User: A phenylalanine on a strand of my target, a DUF1934 domain-containing protein from Prevotellaceae, lies against aliphatic side chains of a minibinder.

Target: MIYPVFLKTILRTTNTEGEHDEIRYEGRAMAALRENGTWSVRYTDAENHGQTAIQGADLWVSVSRDGDTKSRLLFRVGDLLESIYKTPQGEFAMSTQTTFLHQEVTEAQAEVQVHYELYLSGSLVTTNELTLTWSPLPTK

Starting binder: MIKIGKFKLLEDGDNYIAAAHVKGSGPFKLVYRKLSPNTIEYEADVKGKKQRNRIELPPDVNPDDYEFYPHKFENLLIVLIKRKPR

Co-folded model of the target and the binder:
Amino acid sequence: MIYPVFLKTILRTTNTEGEHDEIRYEGRAMAALRENGTWSVRYTDAENHGQTAIQGADLWVSVSRDGDTKSRLLFRVGDLLESIYKTPQGEFAMSTQTTFLHQEVTEAQAEVQVHYELYLSGSLVTTNELTLTWSPLPTK
Amino acid sequence: MIKIGKFKLLEDGDNYIAAAHVKGSGPFKLVYRKLSPNTIEYEADVKGKKQRNRIELPPDVNPDDYEFYPHKFENLLIVLIKRKPR
Repeated sequence: MIYPVFLKTILRTTNTEGEHDEIRYEGRAMAALRENGTWSVRYTDAENHGQTAIQGADLWVSVSRDGDTKSRLLFRVGDLLESIYKTPQGEFAMSTQTTFLHQEVTEAQAEVQVHYELYLSGSLVTTNELTLTWSPLPTK
Repeated sequence: MIKIGKFKLLEDGDNYIAAAHVKGSGPFKLVYRKLSPNTIEYEADVKGKKQRNRIELPPDVNPDDYEFYPHKFENLLIVLIKRKPR
């Protein structure tokens, strides 16, 4: 089942010097929820001239970007998972060490939380808390 | 308006990666110039307002041997610092 939703995201980051930052996004997206519990939410990323897709199942979440740059971050508790970040000028390794994952996804409302450390080429860069919520678009 | 934090320098073989927090959205342009033997000053131009700060390479590394490629990734600005071909 595929349906339009209003998506909100909050990414809270802490760098290795202890500085905190928060980035928020909200907007329209397309959600899918399958009978086996696999879900996705997709939206246009105009700055990257492409799409962002966030997907998950019981034990994992992924965030994929496909546009001017390409990446896919994978999240599974207890795992350090590596992926390649691709740019027109080169690529480098990104890794995520996931420490917490919560998913409560229904057709009426969804909340996903991921806590992870981000590594670039083997070096810790940030500790992160990602929260996503979405619900069917309200009728007016 | 875009605000760029302090860069953390990472080694990547013969190359470097510099990463900083970035706040806000919208277009910006980065210009780099050598400030001292191992230091590059960057200047971000955001609709006529300028921000300056520094990327410090290791003491024995000459920035003139490298090219700088900035990429925004979520709330990070990631600069690929790639060694020029000989």

How should I read the effects of swaps in this binder?

Reply: Each candidate is compared with the best design so far. All structures and binding effects are computed, and none has been tested experimentally.

User: Binder Ile17 and Ile78 both touch that phenylalanine, Phe92, and Ile78 also meets target Leu120. What about Ile17 to Val with Ile78 to Leu?

Reply: The pair is expected to enhance affinity and is kept. Both still touch target Phe92, while Val17 reaches Leu120 and Leu78 meets Tyr85. Binder His71 also settles against Tyr85 and Phe92. The hydrophobic cluster may fit better, though neither swap can be credited alone.

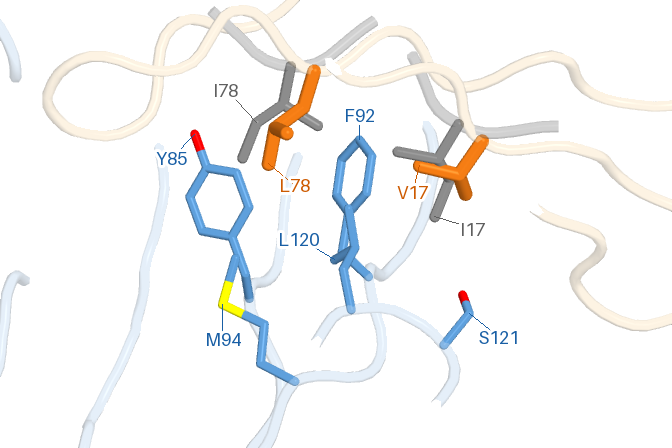
Ile17 to Val and Ile78 to Leu near target Tyr85, Phe92 and Leu120, with old side chains gray, new ones orange and target residues blue. Each close-up shows one of several predicted models, with close polar atoms joined by dashes; the text follows the consensus of the predictions, so the two can differ.

User: Binder Asp12 grazes target Glu91 and Ser121. What does Asp12 to Ile do?

Reply: The predicted effect is positive, so it carries forward. Ile12 only brushes Ser121, but removing a negative charge near Glu91 may help. Elsewhere, binder Lys3 forms a salt bridge with target Glu19.

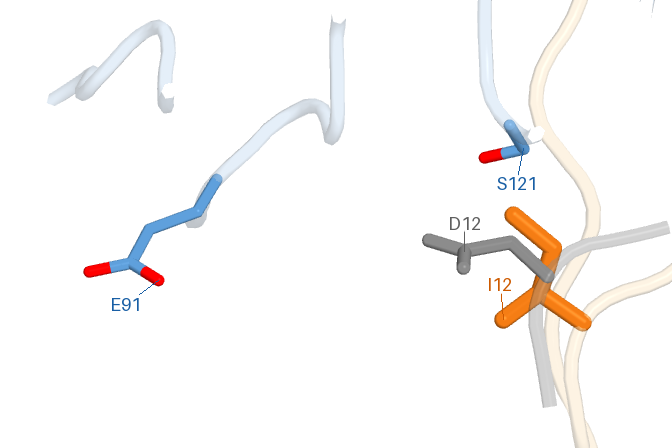
Asp12 to Ile beside target Glu91 and Ser121.

User: And Gly26 to Asp, in a binder loop that skims target Glu47?

Reply: This candidate is expected to reduce affinity. Asp26 finds no steady partner. Charge repulsion or lost glycine flexibility could be responsible, but the contacts don't settle it.

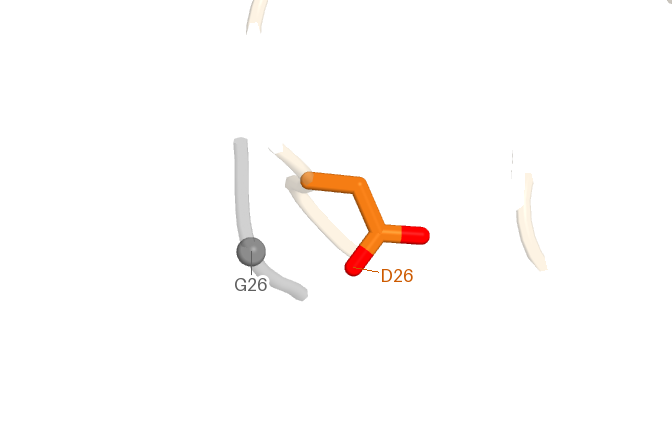
Gly26 to Asp, with the old binder overlaid on the new pose and no target residue close enough to draw.

User: Binder His21 hydrogen-bonds to target Thr13 and rests against Asn15 and Asp21. How about His21 to Asn?

Reply: The predicted effect is negative. Asn21 scarcely reaches those residues and loses the hydrogen bond, suggesting it is too small for this patch.

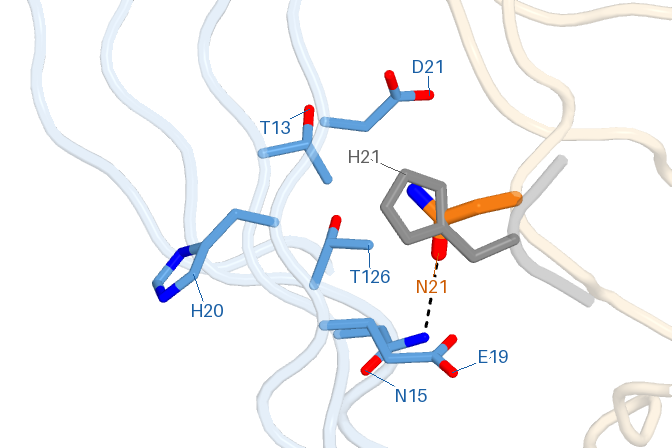
His21 to Asn near target Thr13, Asn15 and Asp21.

User: Binder Glu74 touches target Leu11 and forms a salt bridge with Arg65, while binder Leu76 brushes target Leu118, Val125 and Thr126. What of Glu74 to Ile plus Leu76 to Val?

Reply: Together they are expected to reduce affinity greatly. Ile74 keeps Leu11 and Val76 meets Val125, but the salt bridge disappears, which probably contributes.

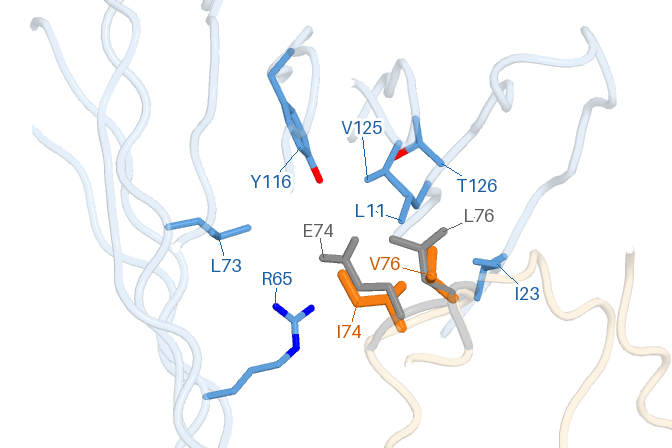
Glu74 to Ile and Leu76 to Val near target Leu11, Arg65 and Val125.

User: What if His21, with its bond to target Thr13, goes to Phe?

Reply: That is expected to enhance affinity, and it joins the best design so far. Phe21 lies across target Thr13, Asn15, Glu19, His20, Asp21 and Thr126. Even polar residues offer carbon surfaces to a ring, and this broad coverage seems to outweigh the lost bond.

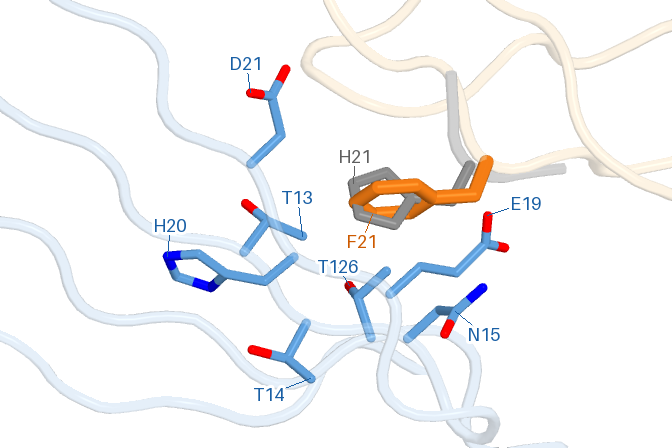
His21 to Phe against target Thr13, Asn15, Glu19, His20 and Asp21.

User: Binder Tyr69 leans on target Gln89. How does Tyr69 to Asn fare?

Reply: The predicted effect is strongly negative. Asn69 still touches Gln89, but binder Ile12 loses target Phe92 and binder His71 loses target Thr69. The ring may help position the wider interface.

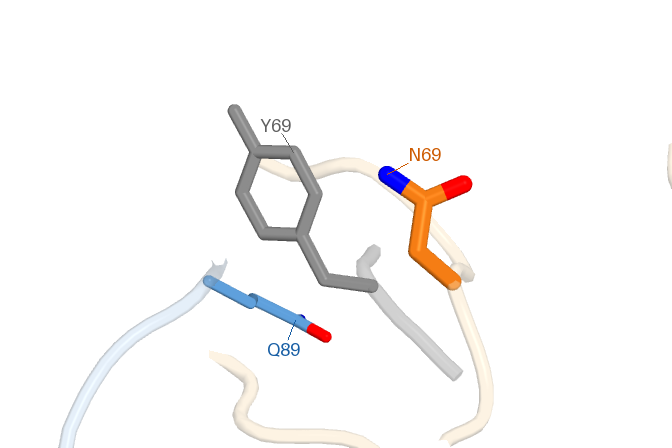
Tyr69 to Asn beside target Gln89.

User: Binder Leu78 sits against target Tyr85 and Phe92. What about returning Leu78 to Ile?

Reply: Predicted affinity is essentially unchanged, and Leu78 stays. Ile78 keeps Phe92 and trades Tyr85 for target Leu120, apparently an even exchange.

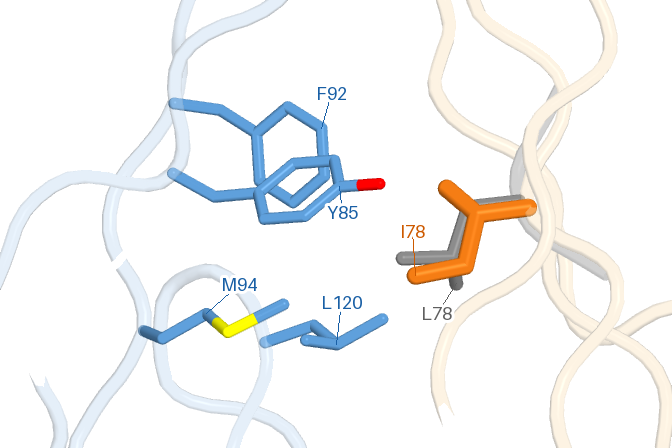
Leu78 to Ile among target Tyr85, Phe92 and Leu120.

User: Consider Phe21 to Tyr with Tyr69 to Gln. The old rings cover the target's Thr13 patch and Gln89, respectively.

Reply: This combination is expected to reduce affinity sharply. Tyr21 hydrogen-bonds to target Thr13 and Asp21 but leaves His20 and Thr126, while Gln69 retains Gln89. Losing the ring at binder position 69 may again matter, though the swaps aren't separated.

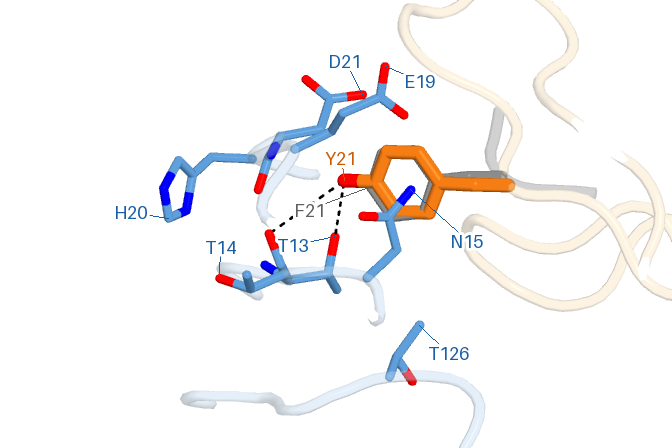
Phe21 to Tyr near target Thr13, His20 and Asp21.

User: Binder loop residue Asn75 hydrogen-bonds to target Thr13 and Asp21 and touches Ile23. What happens with Asn75 to Tyr?

Reply: A large negative effect is predicted. The complex cannot be placed reliably, so the new contacts are unknown. The ring may simply be too bulky here.

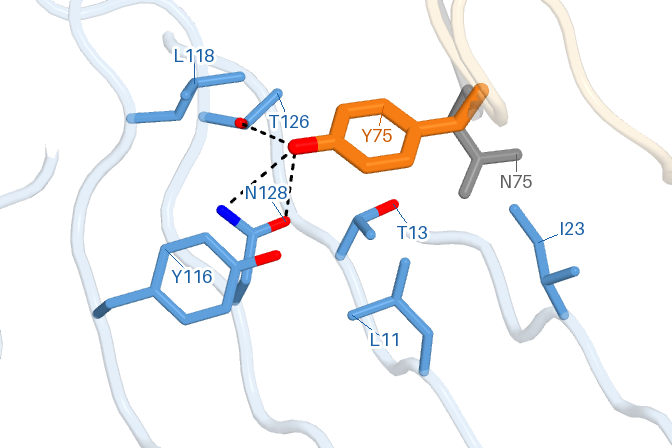
Asn75 to Tyr with target Leu11, Thr13 and Ile23.

User: And Phe21 to Met with Lys23 to Gln? Both old residues touch target Glu19 and Asp21, at the Thr13 patch.

Reply: The predicted effect is negative. Met21 covers much of the patch but misses target Asp21 and Thr126, and Gln23 keeps only Asp21. Losing either the flat ring or the positive charge beside these acids could explain it.

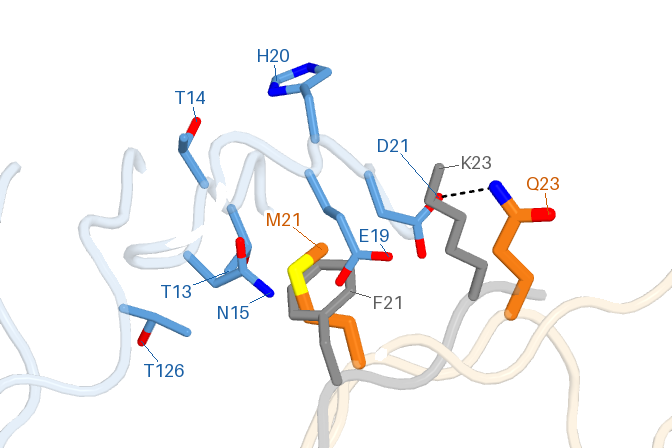
Phe21 to Met and Lys23 to Gln near target Glu19 and Asp21.

User: What about Phe21 to Ser alone, over that same patch?

Reply: It is expected to reduce affinity substantially. Ser21 hydrogen-bonds to target Asn15, but that apparently cannot replace the ring's broad packing.

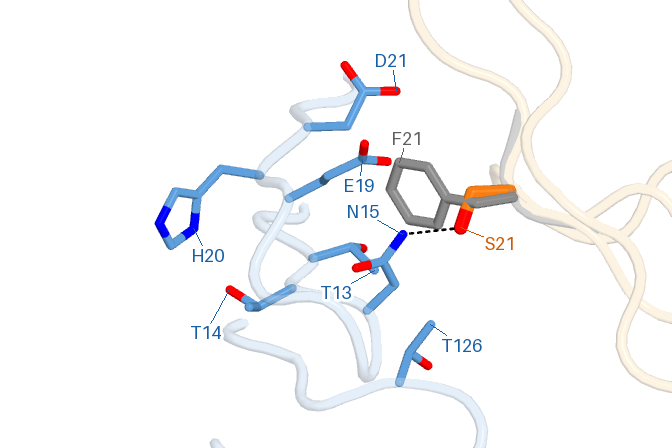
Phe21 to Ser near target Thr13, Asn15 and Asp21.

User: Suppose Asn75, bonded to target Thr13 and Asp21, goes to Gly?

Reply: Here the predicted effect is negative. Gly75 merely grazes target Ile23, and both bonds vanish. Taken with the tyrosine candidate, this suggests the spot suits a compact polar side chain.

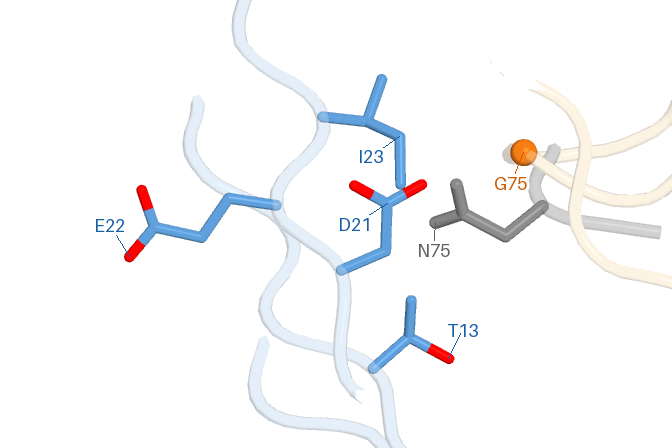
Asn75 to Gly near target Thr13, Asp21 and Ile23.

User: Binder Leu76 now rests on target Val125 and Thr126. What does Leu76 to Pro do?

Reply: Proline is expected to reduce affinity greatly. It keeps only Val125, and nearby binder Phe73 loses target Leu73. Its constrained backbone, lacking an amide hydrogen, may distort the strand and adjoining loop.

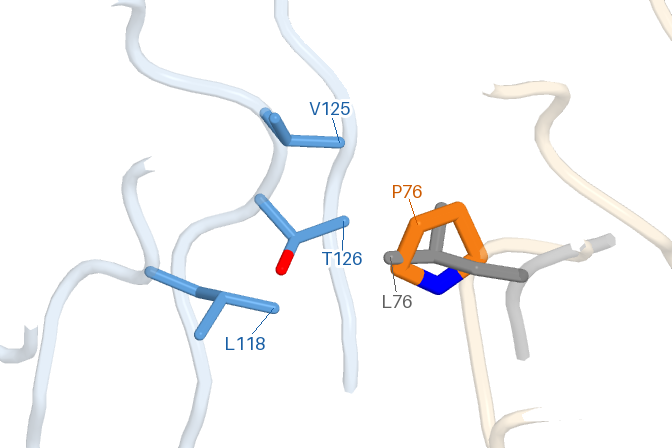
Leu76 to Pro beside target Leu118, Val125 and Thr126.

User: Binder Leu78 contacts target Tyr85 and Phe92, and binder Lys82 hydrogen-bonds to target Gln89's backbone. How about Leu78 to Val with Lys82 to Tyr?

Reply: The predicted effect is strongly negative. Val78 keeps only Phe92, while Tyr82 shifts to target Gly90 and the backbone of Glu91. Thinner packing, the lost Gln89 bond or both may be responsible.

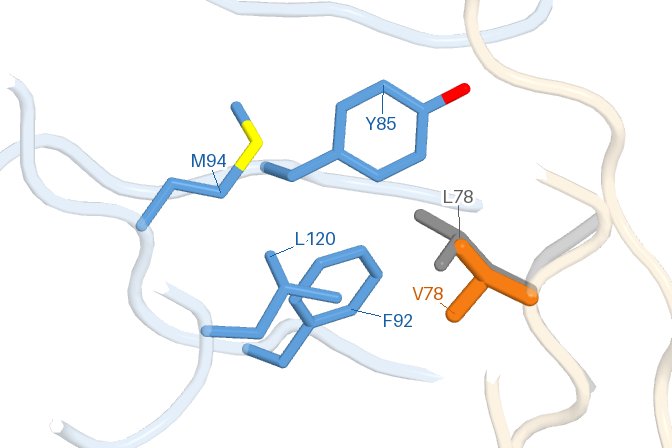
Leu78 to Val near target Tyr85 and Phe92.

User: Binder Val22 hardly reaches target Asp21, and binder Tyr69 lies on target Gln89. What of Val22 to Arg plus Tyr69 to Thr?

Reply: This candidate is expected to reduce affinity sharply, although Arg22 forms a salt bridge with target Glu47 and Thr69 retains Gln89. These contacts don't explain the drop, but it fits the other candidates lacking Tyr69.

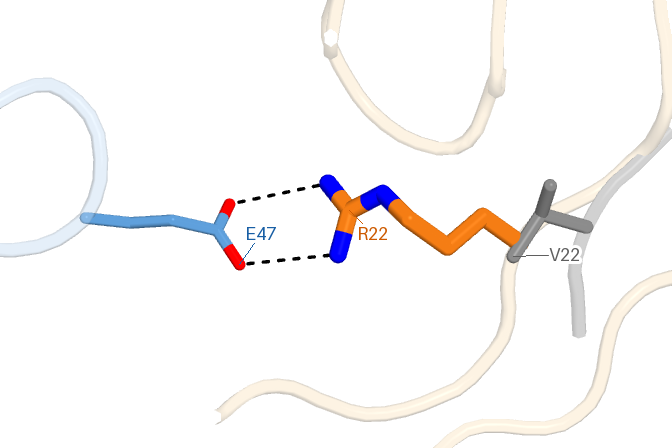
Val22 to Arg beside target Glu47.

User: And Glu74 to Arg, where the glutamate touches target Leu11 and pairs with Arg65?

Reply: The charge reversal has a negative predicted effect. Arg74 keeps Leu11 but loses the salt bridge, and probably repels Arg65.

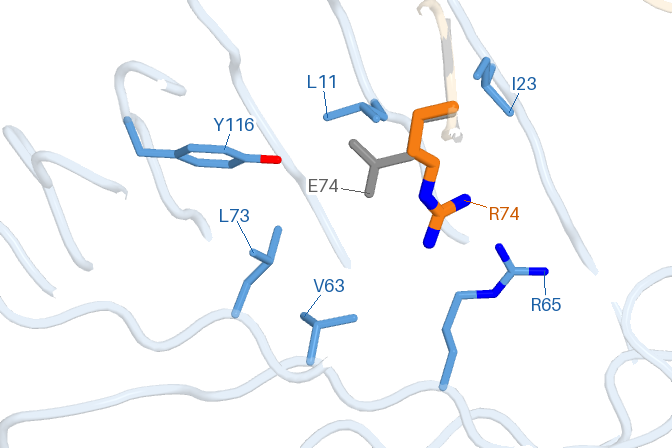
Glu74 to Arg near target Leu11 and Arg65.

User: Binder Arg83 has no lasting target contact. What about Arg83 to Pro?

Reply: The predicted effect is neutral, and Arg83 stays. Pro83 makes no steady contact either, likely explaining the tolerance.

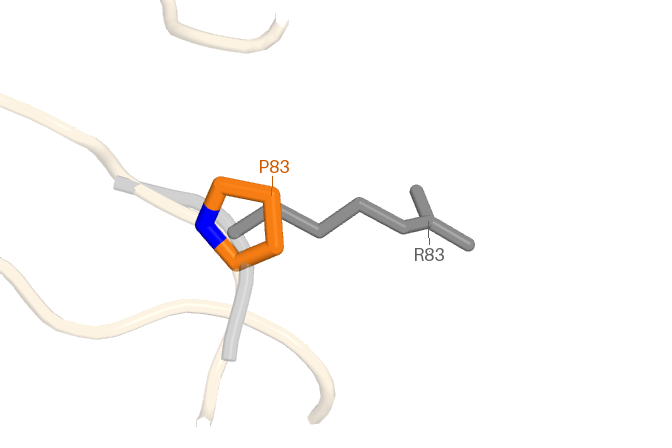
Arg83 to Pro, with no target residue near enough to show.

User: Which design is best overall?

Reply: It combines Asp12 to Ile, Ile17 to Val, His21 to Phe and Ile78 to Leu. Together they are expected to enhance affinity greatly over the start, with a confidently modelled interface.

Final binder: MIKIGKFKLLEIGDNYVAAAFVKGSGPFKLVYRKLSPNTIEYEADVKGKKQRNRIELPPDVNPDDYEFYPHKFENLLLVLIKRKPR

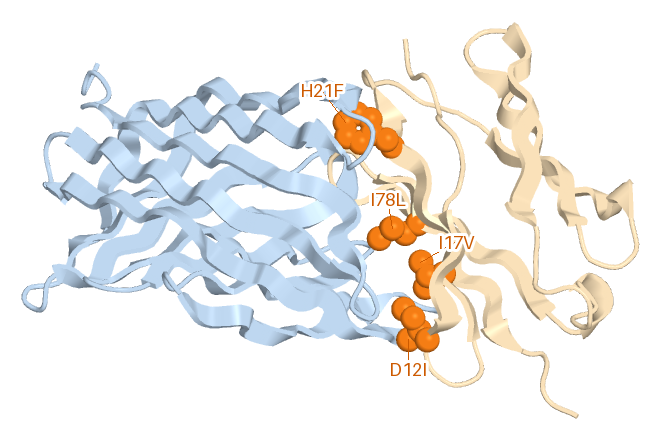
The final complex, with the target pale blue, the binder pale orange and changed side chains as orange spheres.

User: So what does this target want from a binder?

Reply: The predictions favor aliphatic side chains at binder positions 12, 17 and 78 around target Phe92, with Leu or Ile serving at 78, and phenylalanine at 21 across the target's Thr13 patch. They also favor keeping the binder's polar pairings: Glu74 with target Arg65, and Asn75 with target Thr13 and Asp21. Binder Tyr69 appears important beside target Gln89, and Leu76 suits target Val125 and Thr126. Binder His71 and Phe73 pack around target Tyr85, though neither is varied here.

The predictions disfavor small residues at binder position 21, losing the ring at 69 or the acid at 74, tyrosine or glycine at 75, proline at 76 and aspartate at 26. A new hydrogen bond or salt bridge does not by itself ensure higher predicted affinity.